The target was a DUF2958 domain-containing protein from Bacillus, possibly a single domain of it.

Target sequence: MELITKSIIENTPGLYETEETPIGEKVVTAKYFAGAFTWYMTEYDPKTKIAYGYVDNLSDPMLSEWGTFSIQEFEDYNKTNSFPMIERDLYFDPVKFKELKIPGMW

Starting minibinder sequence: SEEEKLAELLRRFARLREGFARLGFADLADRLAAEARRLARGDPRLWHAGYEVIYYVFFDLAFGPESAEDSPLPLAGARRSR

The two are predicted to dock like this:
Amino acid sequence: MELITKSIIENTPGLYETEETPIGEKVVTAKYFAGAFTWYMTEYDPKTKIAYGYVDNLSDPMLSEWGTFSIQEFEDYNKTNSFPMIERDLYFDPVKFKELKIPGMW
Amino acid sequence: SEEEKLAELLRRFARLREGFARLGFADLADRLAAEARRLARGDPRLWHAGYEVIYYVFFDLAFGPESAEDSPLPLAGARRSR
């Protein structure tokens, strides 16, 4: 399973390119999940494979945070046959971050 | 293509079933297999929504609350302003 596609590279701003964009207006271009964790990507550097976005912890919402995460580390994690594997949402369409809030998600 | 997406979703169901069975959640693994068969017979446009709902429900049933400090998964790092 491919965690990064050409479309994601083409549609995702580089690191810090959305720094002036309000959080709710940042466009989420990819969604990843494993267990209770979900990663929403808003920035990506294909040279370093470092992404920036929102990490949602459904089990403990107080641990949810914005931060960087490494697609290389995701790929390395998946090579160890770990369970759960980190998966990319195959049907995710880019959307503004504010539109991800759904009543009853918790 | 939709055929490639279905094939990938079925592989993901198989991996989930095997993982839950290996961890001793045999009842959840059996329910997962049954749900996968129902989704495979149903409307292809609902496959991804069905998979995601089943995924989060089954992980919540099996593991419950999970701390980021206890997770083996990669965690987000801090970011400084430019």

Nothing was measured in the lab, so every structure and every effect below is a computational prediction.

The first design made F59->D in binder helix 3, where the phenylalanine had rested against target G35, F83 and P84. The variant's predicted grip on the target was far tighter than before. D59 kept only G35, and binder F20 and L23 left target F83, but binder P44 and R45 now reached target Y91. Removing the ring may have let the helix settle into a better position. This became the parent sequence.

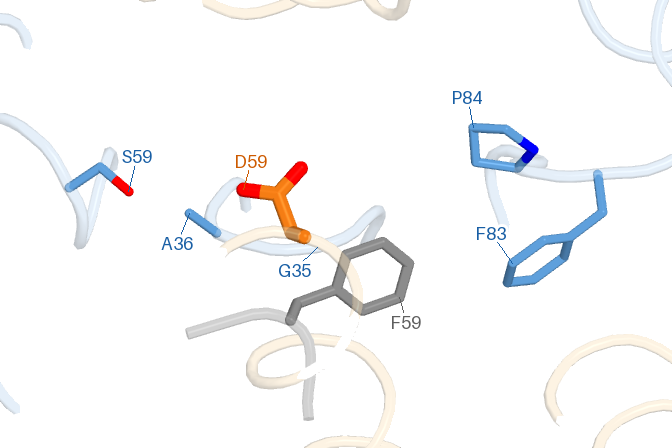
F59->D near target G35, F83 and P84, with the old side chain gray, the new one orange and target residues blue. Dashes in these pictures mark polar contacts in a single prediction; the description keeps to bonds found in a majority of the models.

P44->S replaced the helix 3 proline that lay against target Y91. With this mutation, the binder was expected to bind much worse. No reliable binding arrangement emerged. Proline probably supplied both a rigid backbone and a nonpolar ring to meet the tyrosine, and serine offers neither.

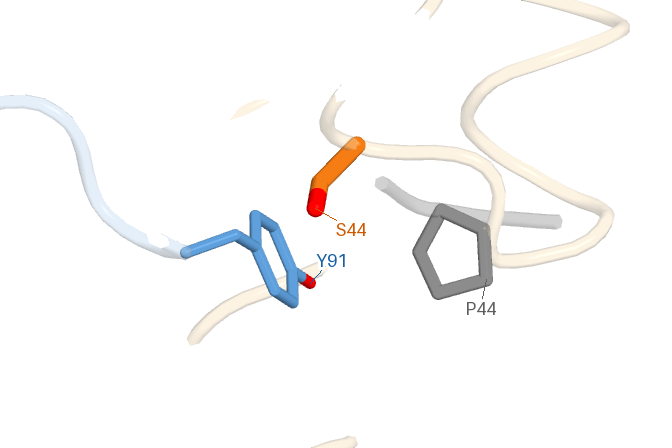
P44->S overlaid on the parent's pose, beside target Y91.

R22->M changed a helix 1 arginine that only grazed target F83. Swapping in methionine left a weaker predicted binder. M22 made no lasting contact with the target, and binder E2 lost its packing on target Y91, although binder A78 gained a backbone hydrogen bond to target T68. These distant shifts did not clearly explain the result.

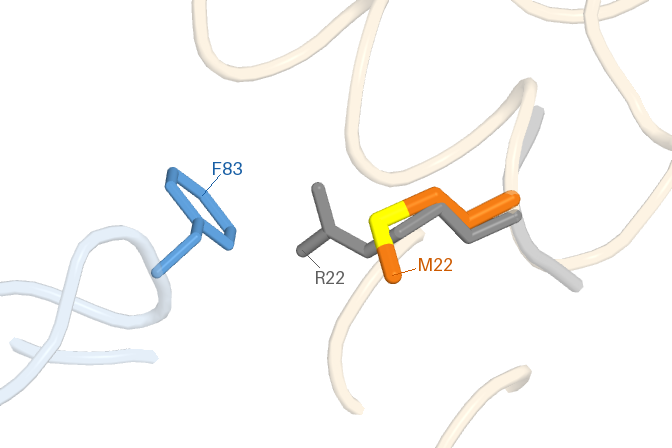
R22->M near target F83.

P72->A altered the binder's C-terminal loop, where the proline brushed target Y77 and P84. Predicted binding trailed far behind that of the parent sequence. A72 still brushed Y77, but binder L75 lost target F74 and binder E2 lost target Y91. With so little direct contact, the proline may have mattered mainly by restraining the loop.

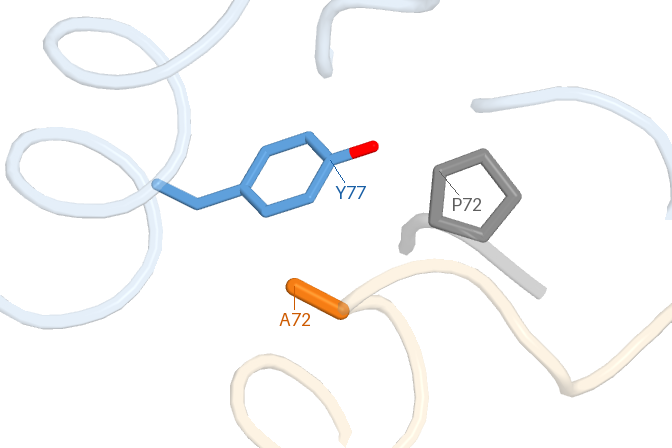
P72->A near target Y77, with the parent overlaid on the variant's pose.

E52->K reversed a charge in helix 3. The glutamate had formed a salt bridge with target K31 and touched F33, while sitting near the like-charged D89. The variant's modelled grip was much looser than before, and its position on the target was uncertain. Any attraction to D89 apparently could not make up for turning the K31 salt bridge into a repulsion.

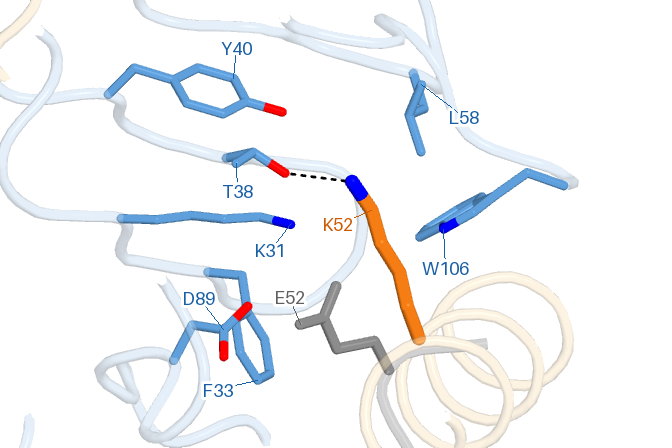
E52->K among target K31, F33 and D89.

Y55->T shrank a helix 3 residue that contacted target F33, A34, G35, F83, P84 and E87 and hydrogen-bonded to the backbone of M85. With threonine there, the binder was predicted to bind worse. T55 only skimmed F33, G35, F83 and E87, though binder L73 and P74 picked up contacts elsewhere. The short side chain probably could not fill the space or reach M85.

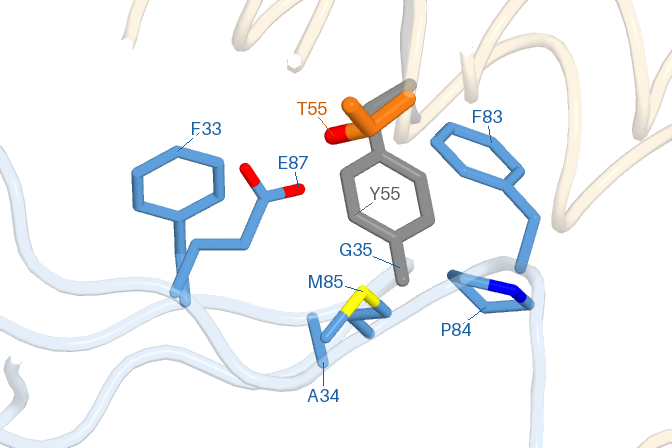
Y55->T among target F33, G35, F83, M85 and E87.

R12->Y removed a helix 1 arginine that paired with target E87, hydrogen-bonded to the backbone of R88 and lay against L90. The swap left a far weaker binder in the prediction, with no dependable docking position. Tyrosine has no positive charge and a stiffer shape, so it likely could not serve both the carboxylate and the backbone.

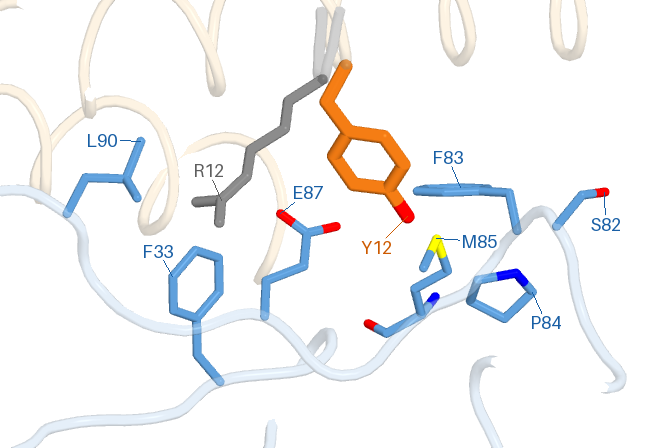
R12->Y overlaid on the parent's pose, near target F33, E87 and L90.

H48->V replaced a helix 3 histidine nestled against target F33, D89, L90 and Y91, with a hydrogen bond to the L90 backbone. Computed binding fell far short of the parent's, and the complex could not be placed with confidence. Valine is shorter and its side chain cannot hydrogen-bond, suggesting that this site needed reach and polarity as well as packing.

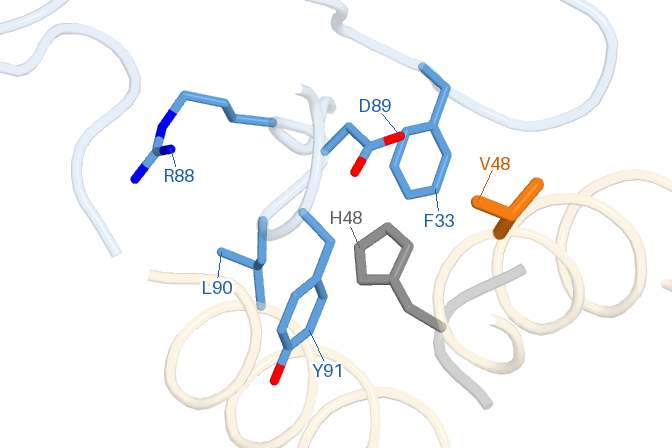
H48->V overlaid on the parent's pose, near target F33, D89, L90 and Y91.

P72->R returned to the loop proline that lightly touched target Y77 and P84. The variant's predicted grip was looser than before. R72 barely met Y77, and binder L75 again lost target F74. New contacts from binder A68 to target N57 and S59, and from binder L73 to target F37, may have made the loss milder than with alanine. Both results fitted a role for proline in shaping the loop.

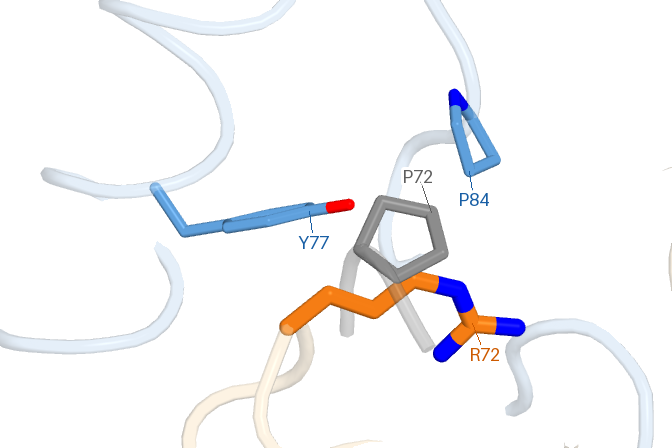
P72->R near target Y77 and P84.

Y55->E put an acid in place of the tyrosine that spanned target F33 to G35, F83, P84 and E87 and bonded to the M85 backbone. With this mutation, the binder was expected to bind far worse. No convincing complex formed in the model. Like threonine, glutamate gave up the ring, but it also brought a negative charge to a largely nonpolar patch beside E87, which may explain the larger loss.

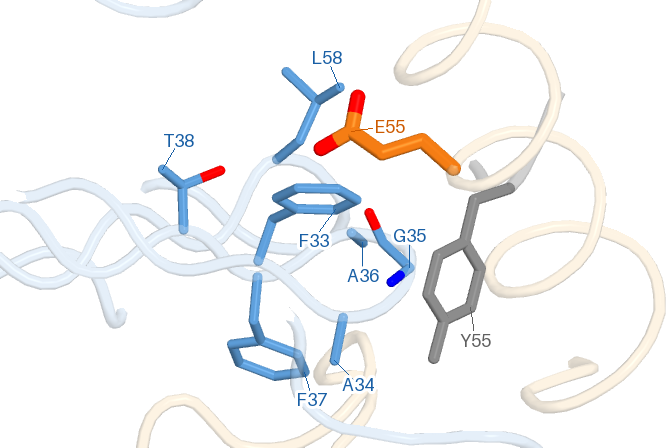
Y55->E overlaid on the parent's pose, near target F33, A34 and G35.

E52->R changed the glutamate lying against target F33, between K31 and D89. Swapping in arginine made for a much weaker predicted binder, without a well-defined position on the target. Both basic residues had now behaved alike, pointing to the pairing with K31 as the likely need, though their greater length could also have contributed.

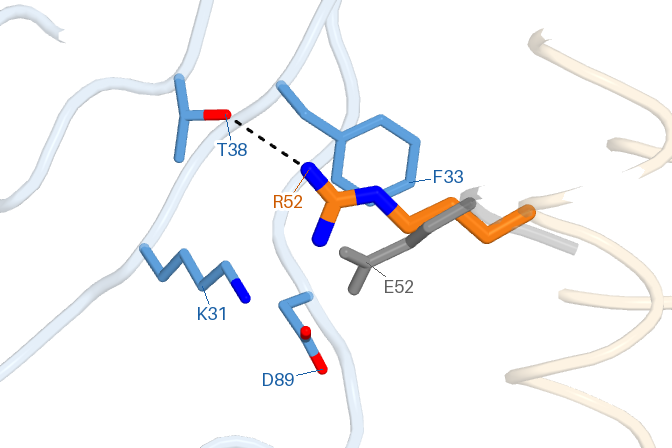
E52->R among target K31, F33 and D89.

E2->L changed a glutamate at the start of helix 1 that touched and hydrogen-bonded to target Y91. Modelled binding lagged far behind that of the parent sequence. L2 hardly reached Y91, and binder H48 lost both its packing and its hydrogen bond with target L90. The polar link to Y91 may have helped hold this end of the interface in place.

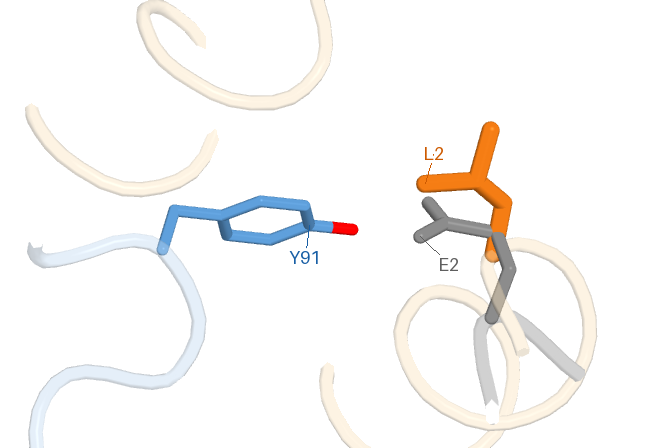
E2->L beside target Y91.

E8->H replaced a helix 1 glutamate resting on target M1 and L90. The variant's grip was predicted to be far looser than before, and no trustworthy pose was found. The two packing contacts did little to explain so large an effect. Glutamate may also have steadied binder K5 and R12, its neighbors along the helix face.

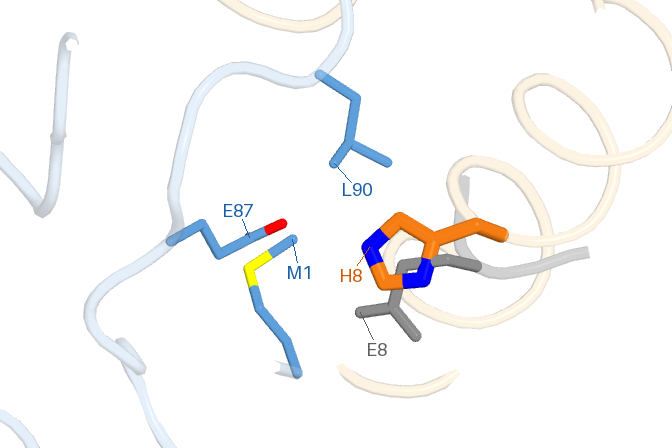
E8->H near target M1, E87 and L90.

G50->F added a large ring at a helix 3 position with no stable target contact. With it, the binder was computed to bind much worse. F50 did not engage the target either, while binder Y55 lost its packing on target F83 and binder E2 lost its packing on target Y91. The added bulk may have disturbed the binder's own fold.

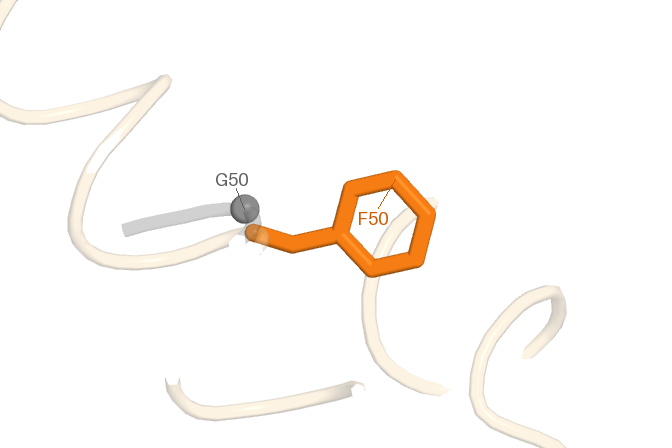
G50->F, with no target residue close enough to be drawn.

F58->W enlarged a helix 3 aromatic residue that lay against target F83. Swapping in tryptophan gave a stronger predicted binder. W58 kept F83 and also reached P84, with no contact changes elsewhere, so the broader ring probably covered more of this nonpolar patch. The mutation joined F59->D in the parent sequence.

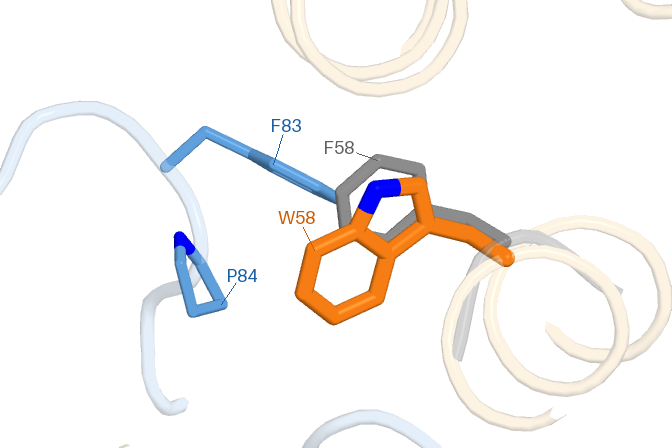
F58->W beside target F83 and P84.

P74->A replaced a loop proline that leaned on target Y77. Predicted binding resembled that of the parent sequence. A74 touched target F37 instead, and binder Y56 gained target G35, so one small nonpolar contact seemed able to stand in for another. The parent kept its proline.

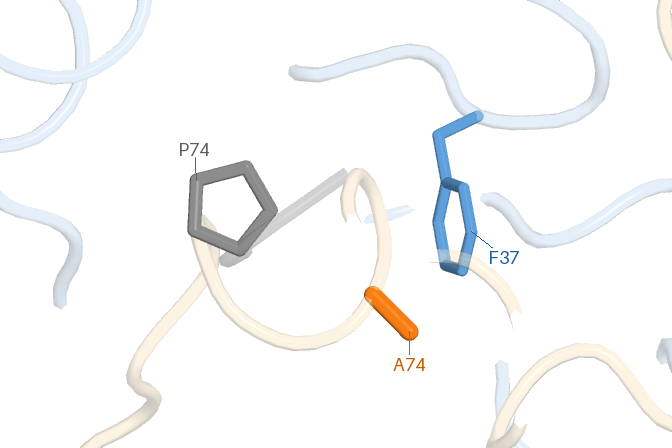
P74->A near target F37, with the parent overlaid on the variant's pose.

Y56->A trimmed a helix 3 tyrosine that lay across target A36 and L58. The variant's expected grip was much looser than before, and its placement on the target was unresolved. A methyl group was probably too small to cover that surface.

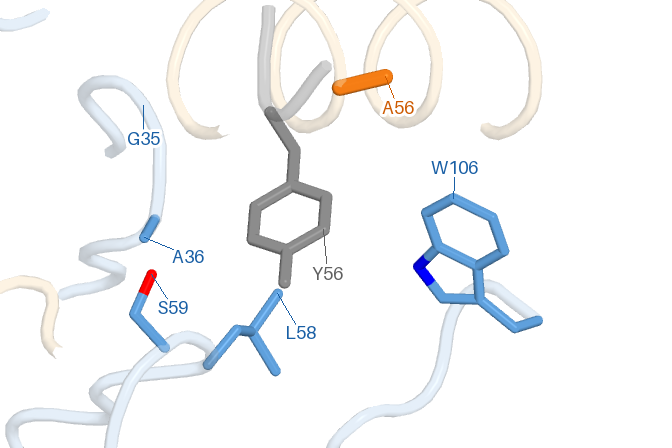
Y56->A overlaid on the parent's pose, near target G35, A36 and L58.

The best design overall carried F58->W/F59->D. It had a confidently modelled interface and was predicted to bind far better than the starting binder.

Final sequence: SEEEKLAELLRRFARLREGFARLGFADLADRLAAEARRLARGDPRLWHAGYEVIYYVWDDLAFGPESAEDSPLPLAGARRSR

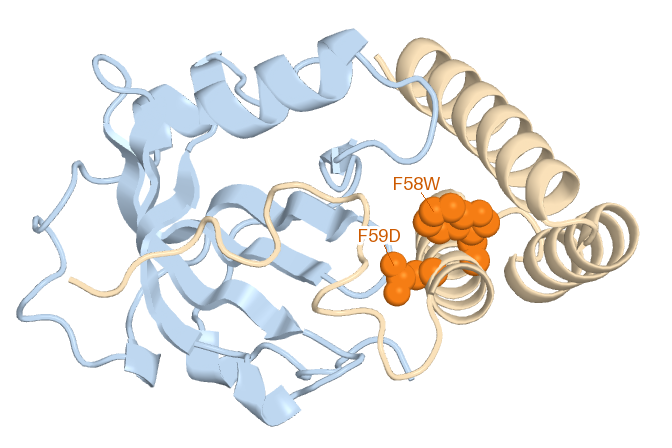
The final complex, with the target pale blue, the binder pale orange and the side chains at F58->W/F59->D as orange spheres.

For this target, the predictions favored an aromatic face on binder helix 3: Y55 spanning target F33 to G35 and F83 to P84, Y56 covering target A36 and L58, and tryptophan at 58 over target F83 and P84. Next to these rings, position 59 did better with a small aspartate than with phenylalanine. Around that core, they favored specific polar partners: binder E52 for target K31, binder R12 for target E87 and the R88 backbone, and binder H48 for the target L90 backbone. Binder E2 and P44 were preferred against target Y91, and binder E8 against target M1 and L90.

The predictions argued against a positive charge at binder position 52, small or acidic residues at 55, trimming Y56, and nonpolar replacements for E2 or H48. They also favored keeping binder R22, P72 and the tiny G50, despite little or no target contact, while position 74 accepted either proline or alanine.